Designing an antibody Fv against an archaeal SWIM-type domain

The surface that the binder covers is a patch of strands and neighbouring loops on an archaeal SWIM-type domain-containing protein, where greasy, polar and charged side chains lie close together.

Target sequence: MSASTVRKAKKLVEEGNVIKIDDELFQVRSSSDPEKSYMVTLDSCDCLGYKNFYKFHHGKGLKANCSHLEAVRIFLQG

The binder is an antibody Fv with a heavy chain (HC) and a light chain (LC), each numbered sequentially rather than by an antibody scheme.

Starting design: VH: QVQLVQSGAEVKKPGASVKVSCKASGYTFEEEPMHWVRQAPGQGLEWMGYILAFLDQIKYNEKFRGKATMTSDTSASTAYMELSSLRSDDTAVYYCARYDFTITRIKYWGQGTTVTVSS VL: DIVMTQSPSTLSASVGDRVTITCKASQDVKNGLAWYQQKPGKAPKLLISDASTLQSGVPSRFSGSGSGTEFTLTISSLQPDDFATYFCQQKEETHLTFGQGTKLEIK

Here is the predicted structure of the unmutated complex.
């Protein structure tokens, strides 16, 4: 996982951009567009970055990820 | 403009099933949760669960697990809720309702579908 | 689960009265509370989000206050259109829960 992804994820949590809907569903506000949000589960996200990672890396032994999914993981640890 | 239009009223006998539809317009249907909420006559609102089609996420209130089945048809922008093994205490108005990202709250409601279960 | 308890269950009041409806949460919900109005045969209408944020098109006689576990909805001067049932709702980590409702009736 890239250091850039981790830094973006930490910033999202710190700025209050992770909103829990239930134990398995979260809203994460976009870091680049204040009027956009994404729905994020424990293992998936509806953002373009996650979709592109999944599309090109699925089946290569790599798990899909994005800064929004990592933000949810960090949020749940605190 | 977000709109939620539900199927018409239903009268059913005990033991039957019913499938309520909720057609959505004015947003990307599968990318936001669609909630279902019921209201028995003279009673308050009970959250039944949600379906988020894009991520294959469905959450049921445990009270309605086994009674309600939520599905969707993304090509028709329509959510469905099926109630099985109907009893008279399933008589209620059933609403679909949509979450709004900007207020982080349910904001948009369908007009409601009355389901009456009578012998 | 977070239980939302409203009081009173029924409130009789006259046009022009100031009324207050209370909602108590079983756990700290910070400012994550909404108020809905429902008239017979109609879907609920969102009045207030985040405890005190008045929604567009809602008359200024409606206000909300509180945080944590106790919240109030106040109508400063009742109008005929305000006789309805009012529900609070919290942003719950596990699922949505509504208060049992407060019916506001003509005295």
């Amino acid at each position: 996982m890239s250091a850039s992804t981790v830094r973006k994820a930490k910033k999202l949590v710190e700025e209050g951009n992770v909103i829990k809907i239930d134990d398995e569903l979260f809203q994460v506000r976009s870091s680049s567009d204040p009027e956009k949000s994404y729905m994020v589960t424990l293992d998936s996200c509806d953002c373009l970055g996650y979709k592109n990672f999944y599309k090109f890396h699925h089946g290569k032994g790599l798990k899909a990820n994005c800064s929004h999914l990592e933000a949810v993981r960090i949020f749940l640890q605190g | 403009q977000v709109q939620l239009v539900q199927s018409g009223a239903e009268v059913k006998k005990p033991g039957a099933s019913v499938k309520v539809s909720c057609k959505a317009s004015g947003y990307t249907f599968e990318e936001e949760p669609m909630h279902w909420v019921r209201q028995a006559p003279g009673q308050g609102l009970e959250w039944m669960g949600y379906i988020l089609a894009f991520l294959d996420q469905i959450k049921y209130n445990e009270k309605f697990r086994g009674k309600a089945t939520m599905t969707s048809d993304t090509s028709a922008s329509t959510a469905y809720m099926e109630l099985s093994s109907l009893r008279s205490d399933d008589t209620a108005v059933y609403y679909c309702a949509r979450y709004d990202f900007t207020i982080t709250r349910i904001k948009y409601w369908g007009q409601g579908t009355t389901v009456t279960v009578s012998s | 689960d977070i239980v939302m308890t409203q009081s009173p269950s029924t409130l009789s009041a006259s046009v022009g009265d100031r009324v207050t409806i209370t909602c108590k949460a079983s756990q700290d919900v910070k400012n994550g509370l909404a108020w809905y109005q429902q008239k017979p045969g109609k879907a609920p209408k969102l009045l207030i989000s985040d405890a005190s944020t008045l929604q567009s098109g809602v008359p200024s006689r409606f206000s909300g206050s509180g945080s944590g576990t106790e919240f109030t909805l106040t109508i400063s001067s009742l109008q005929p259109d305000d006789f309805a049932t009012y529900f609070c709702q919290q942003k719950e980590e596990t699922h949505l829960t509504f208060g049992q409702g407060t019916k506001l009736e003509i005295k």

Every structure and outcome here is a computed prediction, untested by experiment.

1. How would binding to the target shift if the binder took on HC T104->G? Result: It would likely weaken. This CDR-H3 swap removes a side chain and loosens the backbone. Neither version can be placed reliably on the target, so contacts offer no explanation.

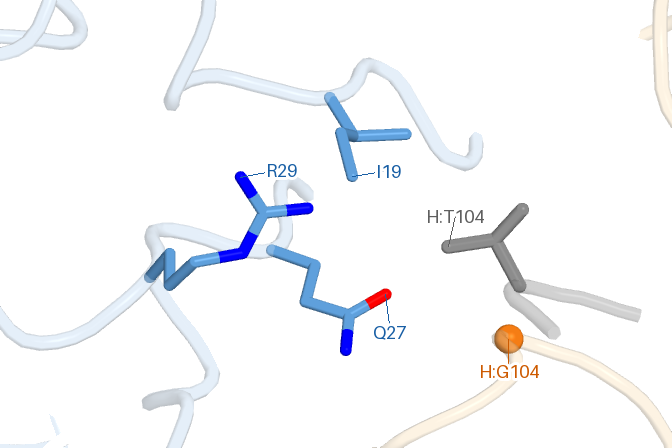
HC T104->G near target I19, Q27 and R29, with the old side chain gray, the new one orange and target residues blue. Here and below, any dashes link polar atoms that lie close in one sampled model; the text follows the consensus of the predictions, so the two can differ.

2. Is HC K59->T predicted to improve on the best design so far? Result: No, it is a step backward. CDR-H2 trades a long, positive side chain for a short, neutral one, but with both placements uncertain the cause stays open.

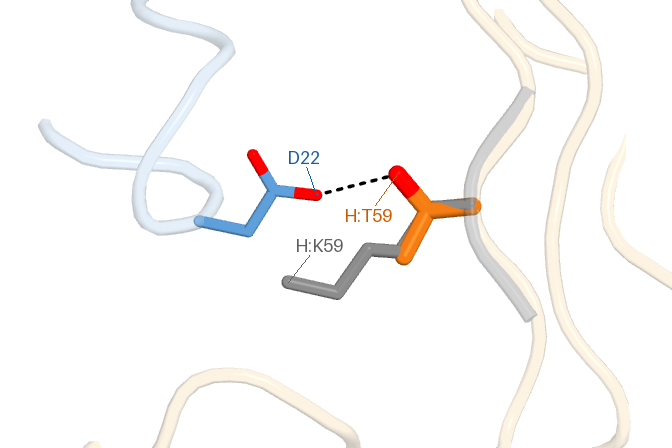
HC K59->T near target D22.

3. Does HC T104->L strengthen or weaken the modelled complex? Result: It weakens it. A larger, greasier residue thus falls short of threonine, as glycine does, again without a dependable structure to show why.

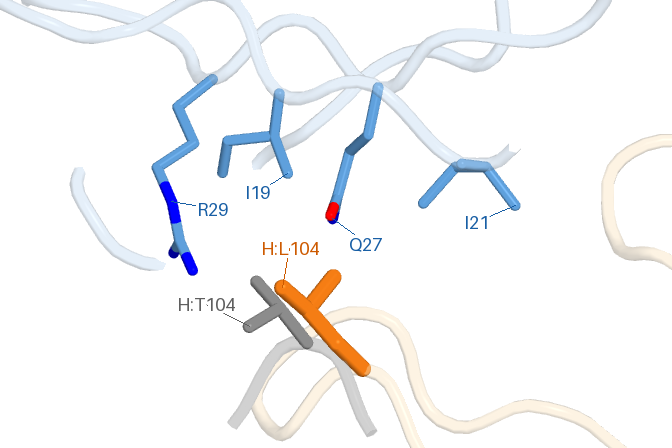
HC T104->L near target I19, I21, Q27 and R29.

4. If we swap in HC F101->N, does the binder hold on any differently? Result: Yes, its predicted hold slips. A small amide replaces an aromatic ring in CDR-H3, and how the Fv docks remains unclear.

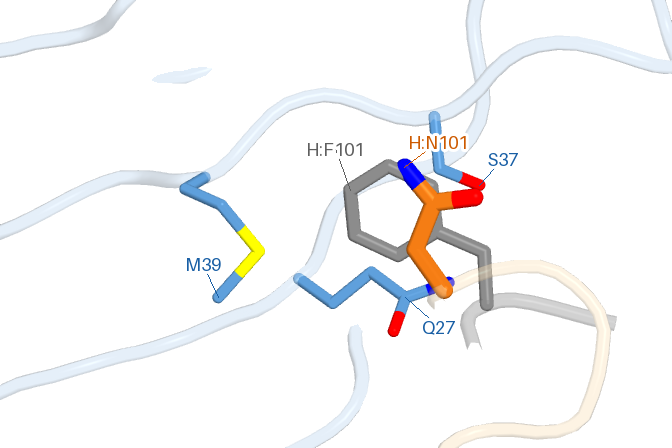
HC F101->N near target Q27, S37 and M39.

5. Judge HC F101->P: does predicted binding drop? Result: No, it holds about steady. Proline's tie suggests that the aromatic ring is dispensable, though there are no trustworthy contacts to compare. The start remains the best design so far.

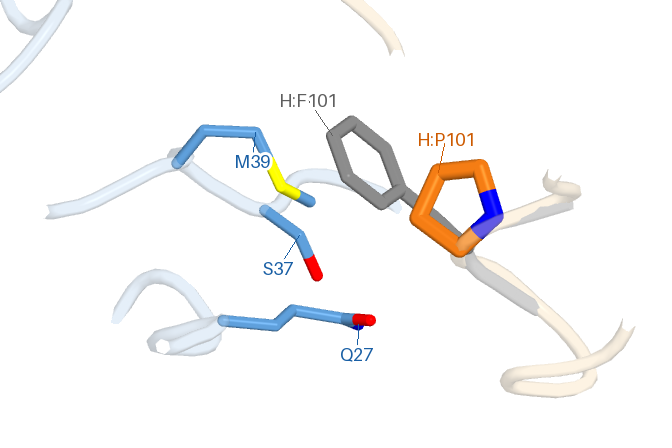
HC F101->P near target Q27, S37 and M39.

6. Is HC F101->K expected to increase affinity? Result: Yes, an increase is expected, and the swap is kept. The previously unsettled Fv now takes a definite position. HC K101 hydrogen-bonds through its backbone to target Q27, lies against target Q27, S37 and M39, and forms a salt bridge with target D46. Lysine may succeed by offering both a long hydrocarbon stem and a charged tip, a pairing that phenylalanine, asparagine and proline lack.

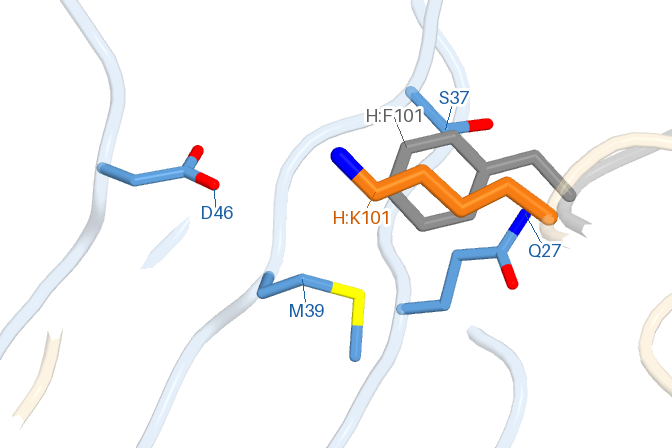
HC F101->K near target Q27, S37, M39 and D46.

7. How would binding shift with HC F54->S? Result: It would probably strengthen greatly, and the swap is carried forward. In CDR-H2, phenylalanine rests against target D46 and K51. Serine gives up K51 but stays against D46 and hydrogen-bonds to it, while HC L55 gains contact with target V40. A small hydroxyl plausibly suits the carboxylate better than a bulky ring and lets the neighbouring leucine settle in.

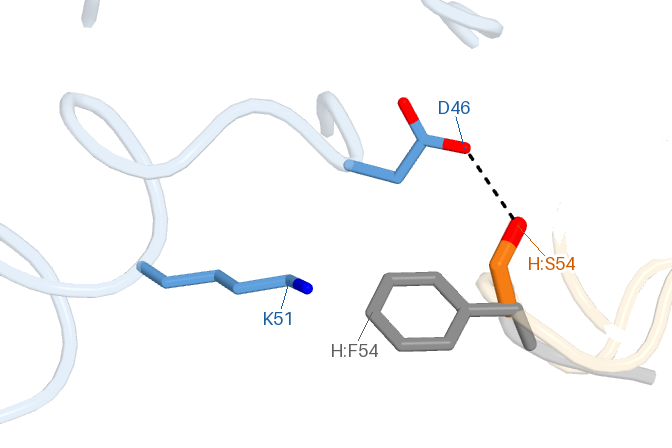
HC F54->S near target D46 and K51.

8. Is the design with HC L52->F and HC S54->F predicted to be an improvement? Result: No, it is a long step backward. Beforehand, in CDR-H2, L52 nestles against target L25 and M39, and S54 hydrogen-bonds to target D46. Afterward the Fv has no reliable placement. Undoing the serine probably explains part of the loss. Yet design 6 docks clearly and differs only in having HC L52, which suggests that a ring fits poorly there too.

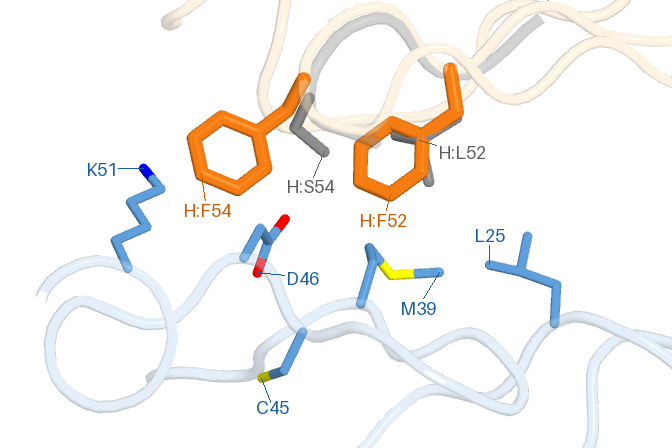
HC L52->F and HC S54->F laid onto the earlier design's pose, near target L25, M39, C45, D46 and K51.

9. Does HC R105->T strengthen or weaken the predicted complex? Result: It does neither, so arginine stays. Neither side chain at this CDR-H3 position keeps in touch with the target, which may explain the tie. HC T104 loses its contact with target I19 at no evident cost.

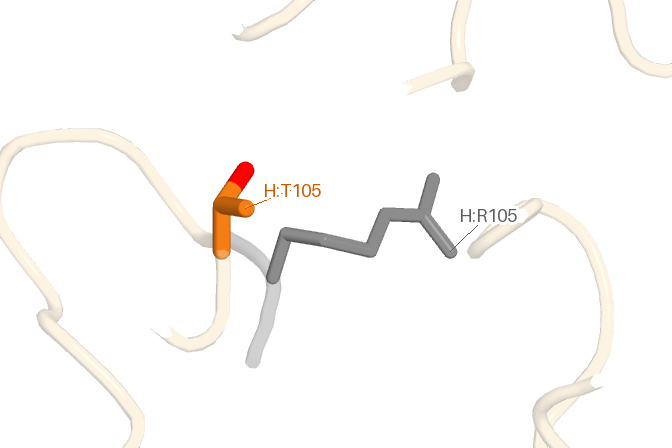
HC R105->T, with no target residue close enough to draw.

10. If we swap in HC T104->D and LC K91->T, does the binder hold on differently? Result: Yes, its predicted hold is far weaker. HC T104 leans on target I19, whereas aspartate hydrogen-bonds to target Q27 and forms a salt bridge with target R29. In CDR-L3, K91 grazes target K20 and I21, its replacement makes no lasting contact, and LC T94 comes to rest on target I21. New polar bonds may not repay the cost of stripping water from a charge, but either swap could be responsible.

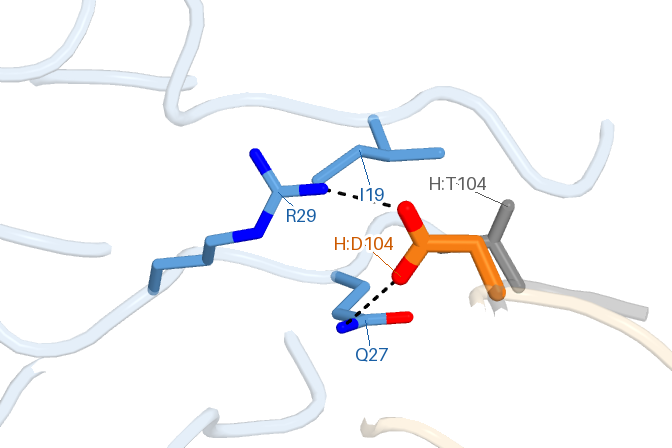
HC T104->D near target I19, Q27 and R29.

11. Judge HC L55->V: does computed binding drop? Result: No, it stays roughly level, and leucine is retained. This CDR-H2 leucine spreads across target M39, V40, T41, C45 and D46. The shorter valine reaches only T41, C45 and D46, so covering these loop residues with a compact hydrophobic group appears sufficient.

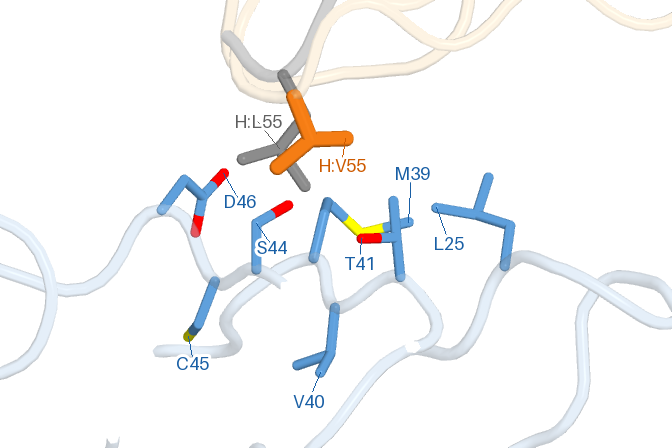
HC L55->V near target M39, V40, T41, C45 and D46.

12. Are HC E32->Y and LC H95->P together expected to increase affinity? Result: Yes, an increase is expected, and both are kept. Neither position, in CDR-H1 and CDR-L3 respectively, steadily meets the target before or after, so contacts do not explain the gain. Removing a negative charge or stiffening a loop might help, but neither swap can be credited alone.

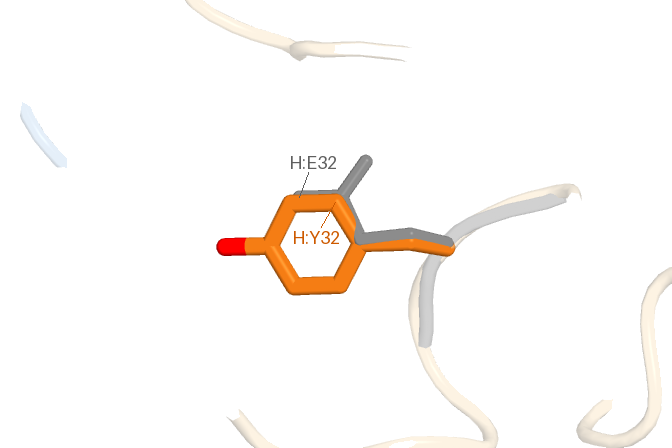
HC E32->Y, with no target residue close enough to draw.

13. How would binding shift if the binder took on HC L55->R? Result: It would likely weaken sharply. In place of leucine's broad contact, arginine touches target T41, hydrogen-bonds to target S44 and the M39 backbone, and forms a salt bridge with target D46. The Fv shifts, bringing HC Y50 against target I21 and giving HC K101 a backbone hydrogen bond with target S37. Meanwhile HC S54 lets go of target D46, and HC Y99 loses its hydrogen bond to target Q27. Arginine seems to win its bonds by displacing a better arrangement.

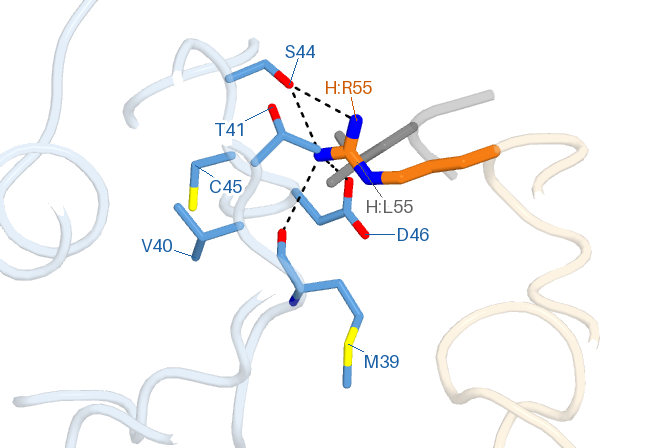
HC L55->R near target M39, T41, S44 and D46.

14. Would you expect HC L55->Y to improve on the best design so far? Result: No, it is predicted to be far worse. Leucine's fit over target M39, V40, T41, C45 and D46 gives way to an uncertain placement of the whole Fv. With valine tolerated and arginine disfavored, this spot probably wants a modestly sized, nonpolar side chain.

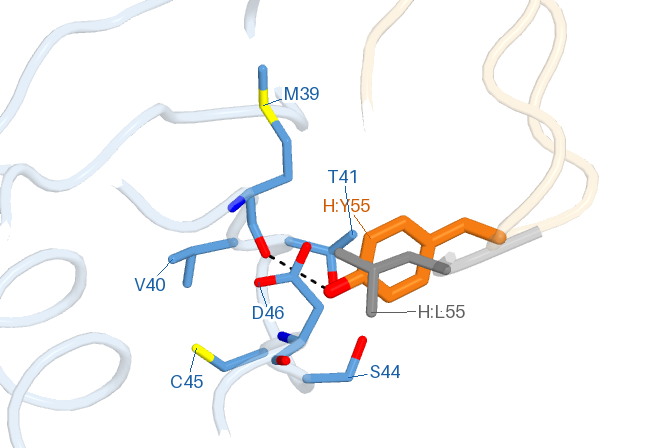
HC L55->Y near target M39, V40, T41, C45 and D46.

15. Does HC Y32->H strengthen or weaken the modelled complex? Result: It does neither, so tyrosine stays. Neither ring in CDR-H1 engages the target consistently, and a new hydrogen bond from HC Q57 to target E24 brings no clear benefit. The gain in design 12 apparently does not require tyrosine specifically.

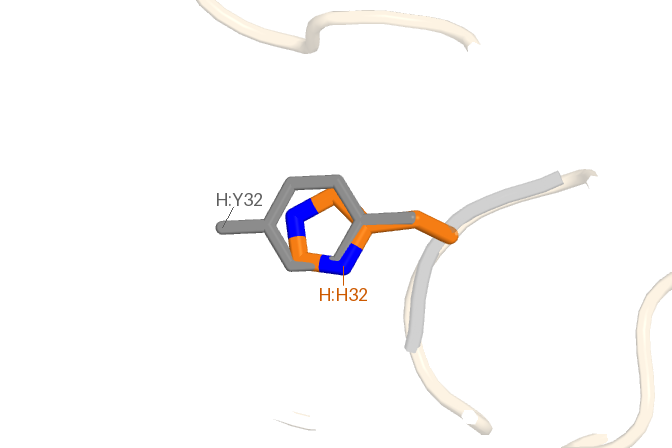
HC Y32->H, with no target residue close enough to draw.

The best overall is design 12, which carries HC E32->Y, HC F54->S, HC F101->K and LC H95->P. It is predicted to bind far better than the start, with a confidently modelled interface.

Final design: VH: QVQLVQSGAEVKKPGASVKVSCKASGYTFEEYPMHWVRQAPGQGLEWMGYILASLDQIKYNEKFRGKATMTSDTSASTAYMELSSLRSDDTAVYYCARYDKTITRIKYWGQGTTVTVSS VL: DIVMTQSPSTLSASVGDRVTITCKASQDVKNGLAWYQQKPGKAPKLLISDASTLQSGVPSRFSGSGSGTEFTLTISSLQPDDFATYFCQQKEETPLTFGQGTKLEIK

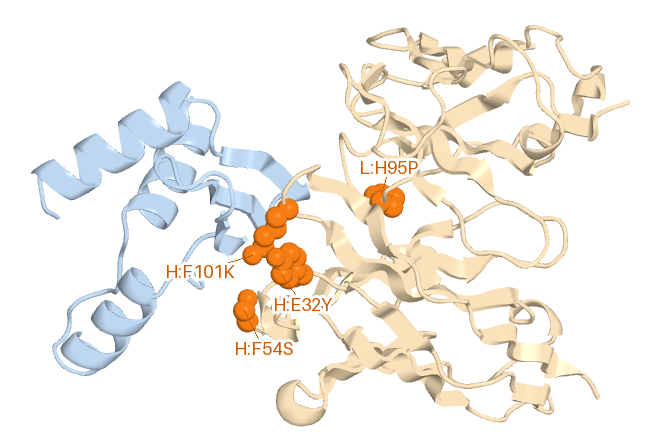
The whole final complex, with the target pale blue, the binder pale orange and side chains that differ from the start as orange spheres.

So what does this target want? On its strands, the predictions favor hydrophobic cover combined with hydrogen bonds. HC P33 and L52 cover target M39, and HC L52 and Y50 meet target L25. HC Y50 also hydrogen-bonds to target D22, against which LC T94 rests. From CDR-H3, Y99 and K101 hydrogen-bond to target Q27, with the tyrosine touching target I21 and the lysine lying along target S37 and M39. In the final complex that lysine bonds to the S37 backbone, and its earlier salt bridge is absent. Threonine remains the preferred residue at HC 104, beside target I19.

At the target's loops, the predictions favor a small hydrogen-bonding residue at HC 54, facing target D46, and a compact aliphatic one, leucine or valine, at HC 55. They argue against aromatic rings at HC 54, HC 55 and probably HC 52, and against adding a salt bridge at the expense of the surrounding fit.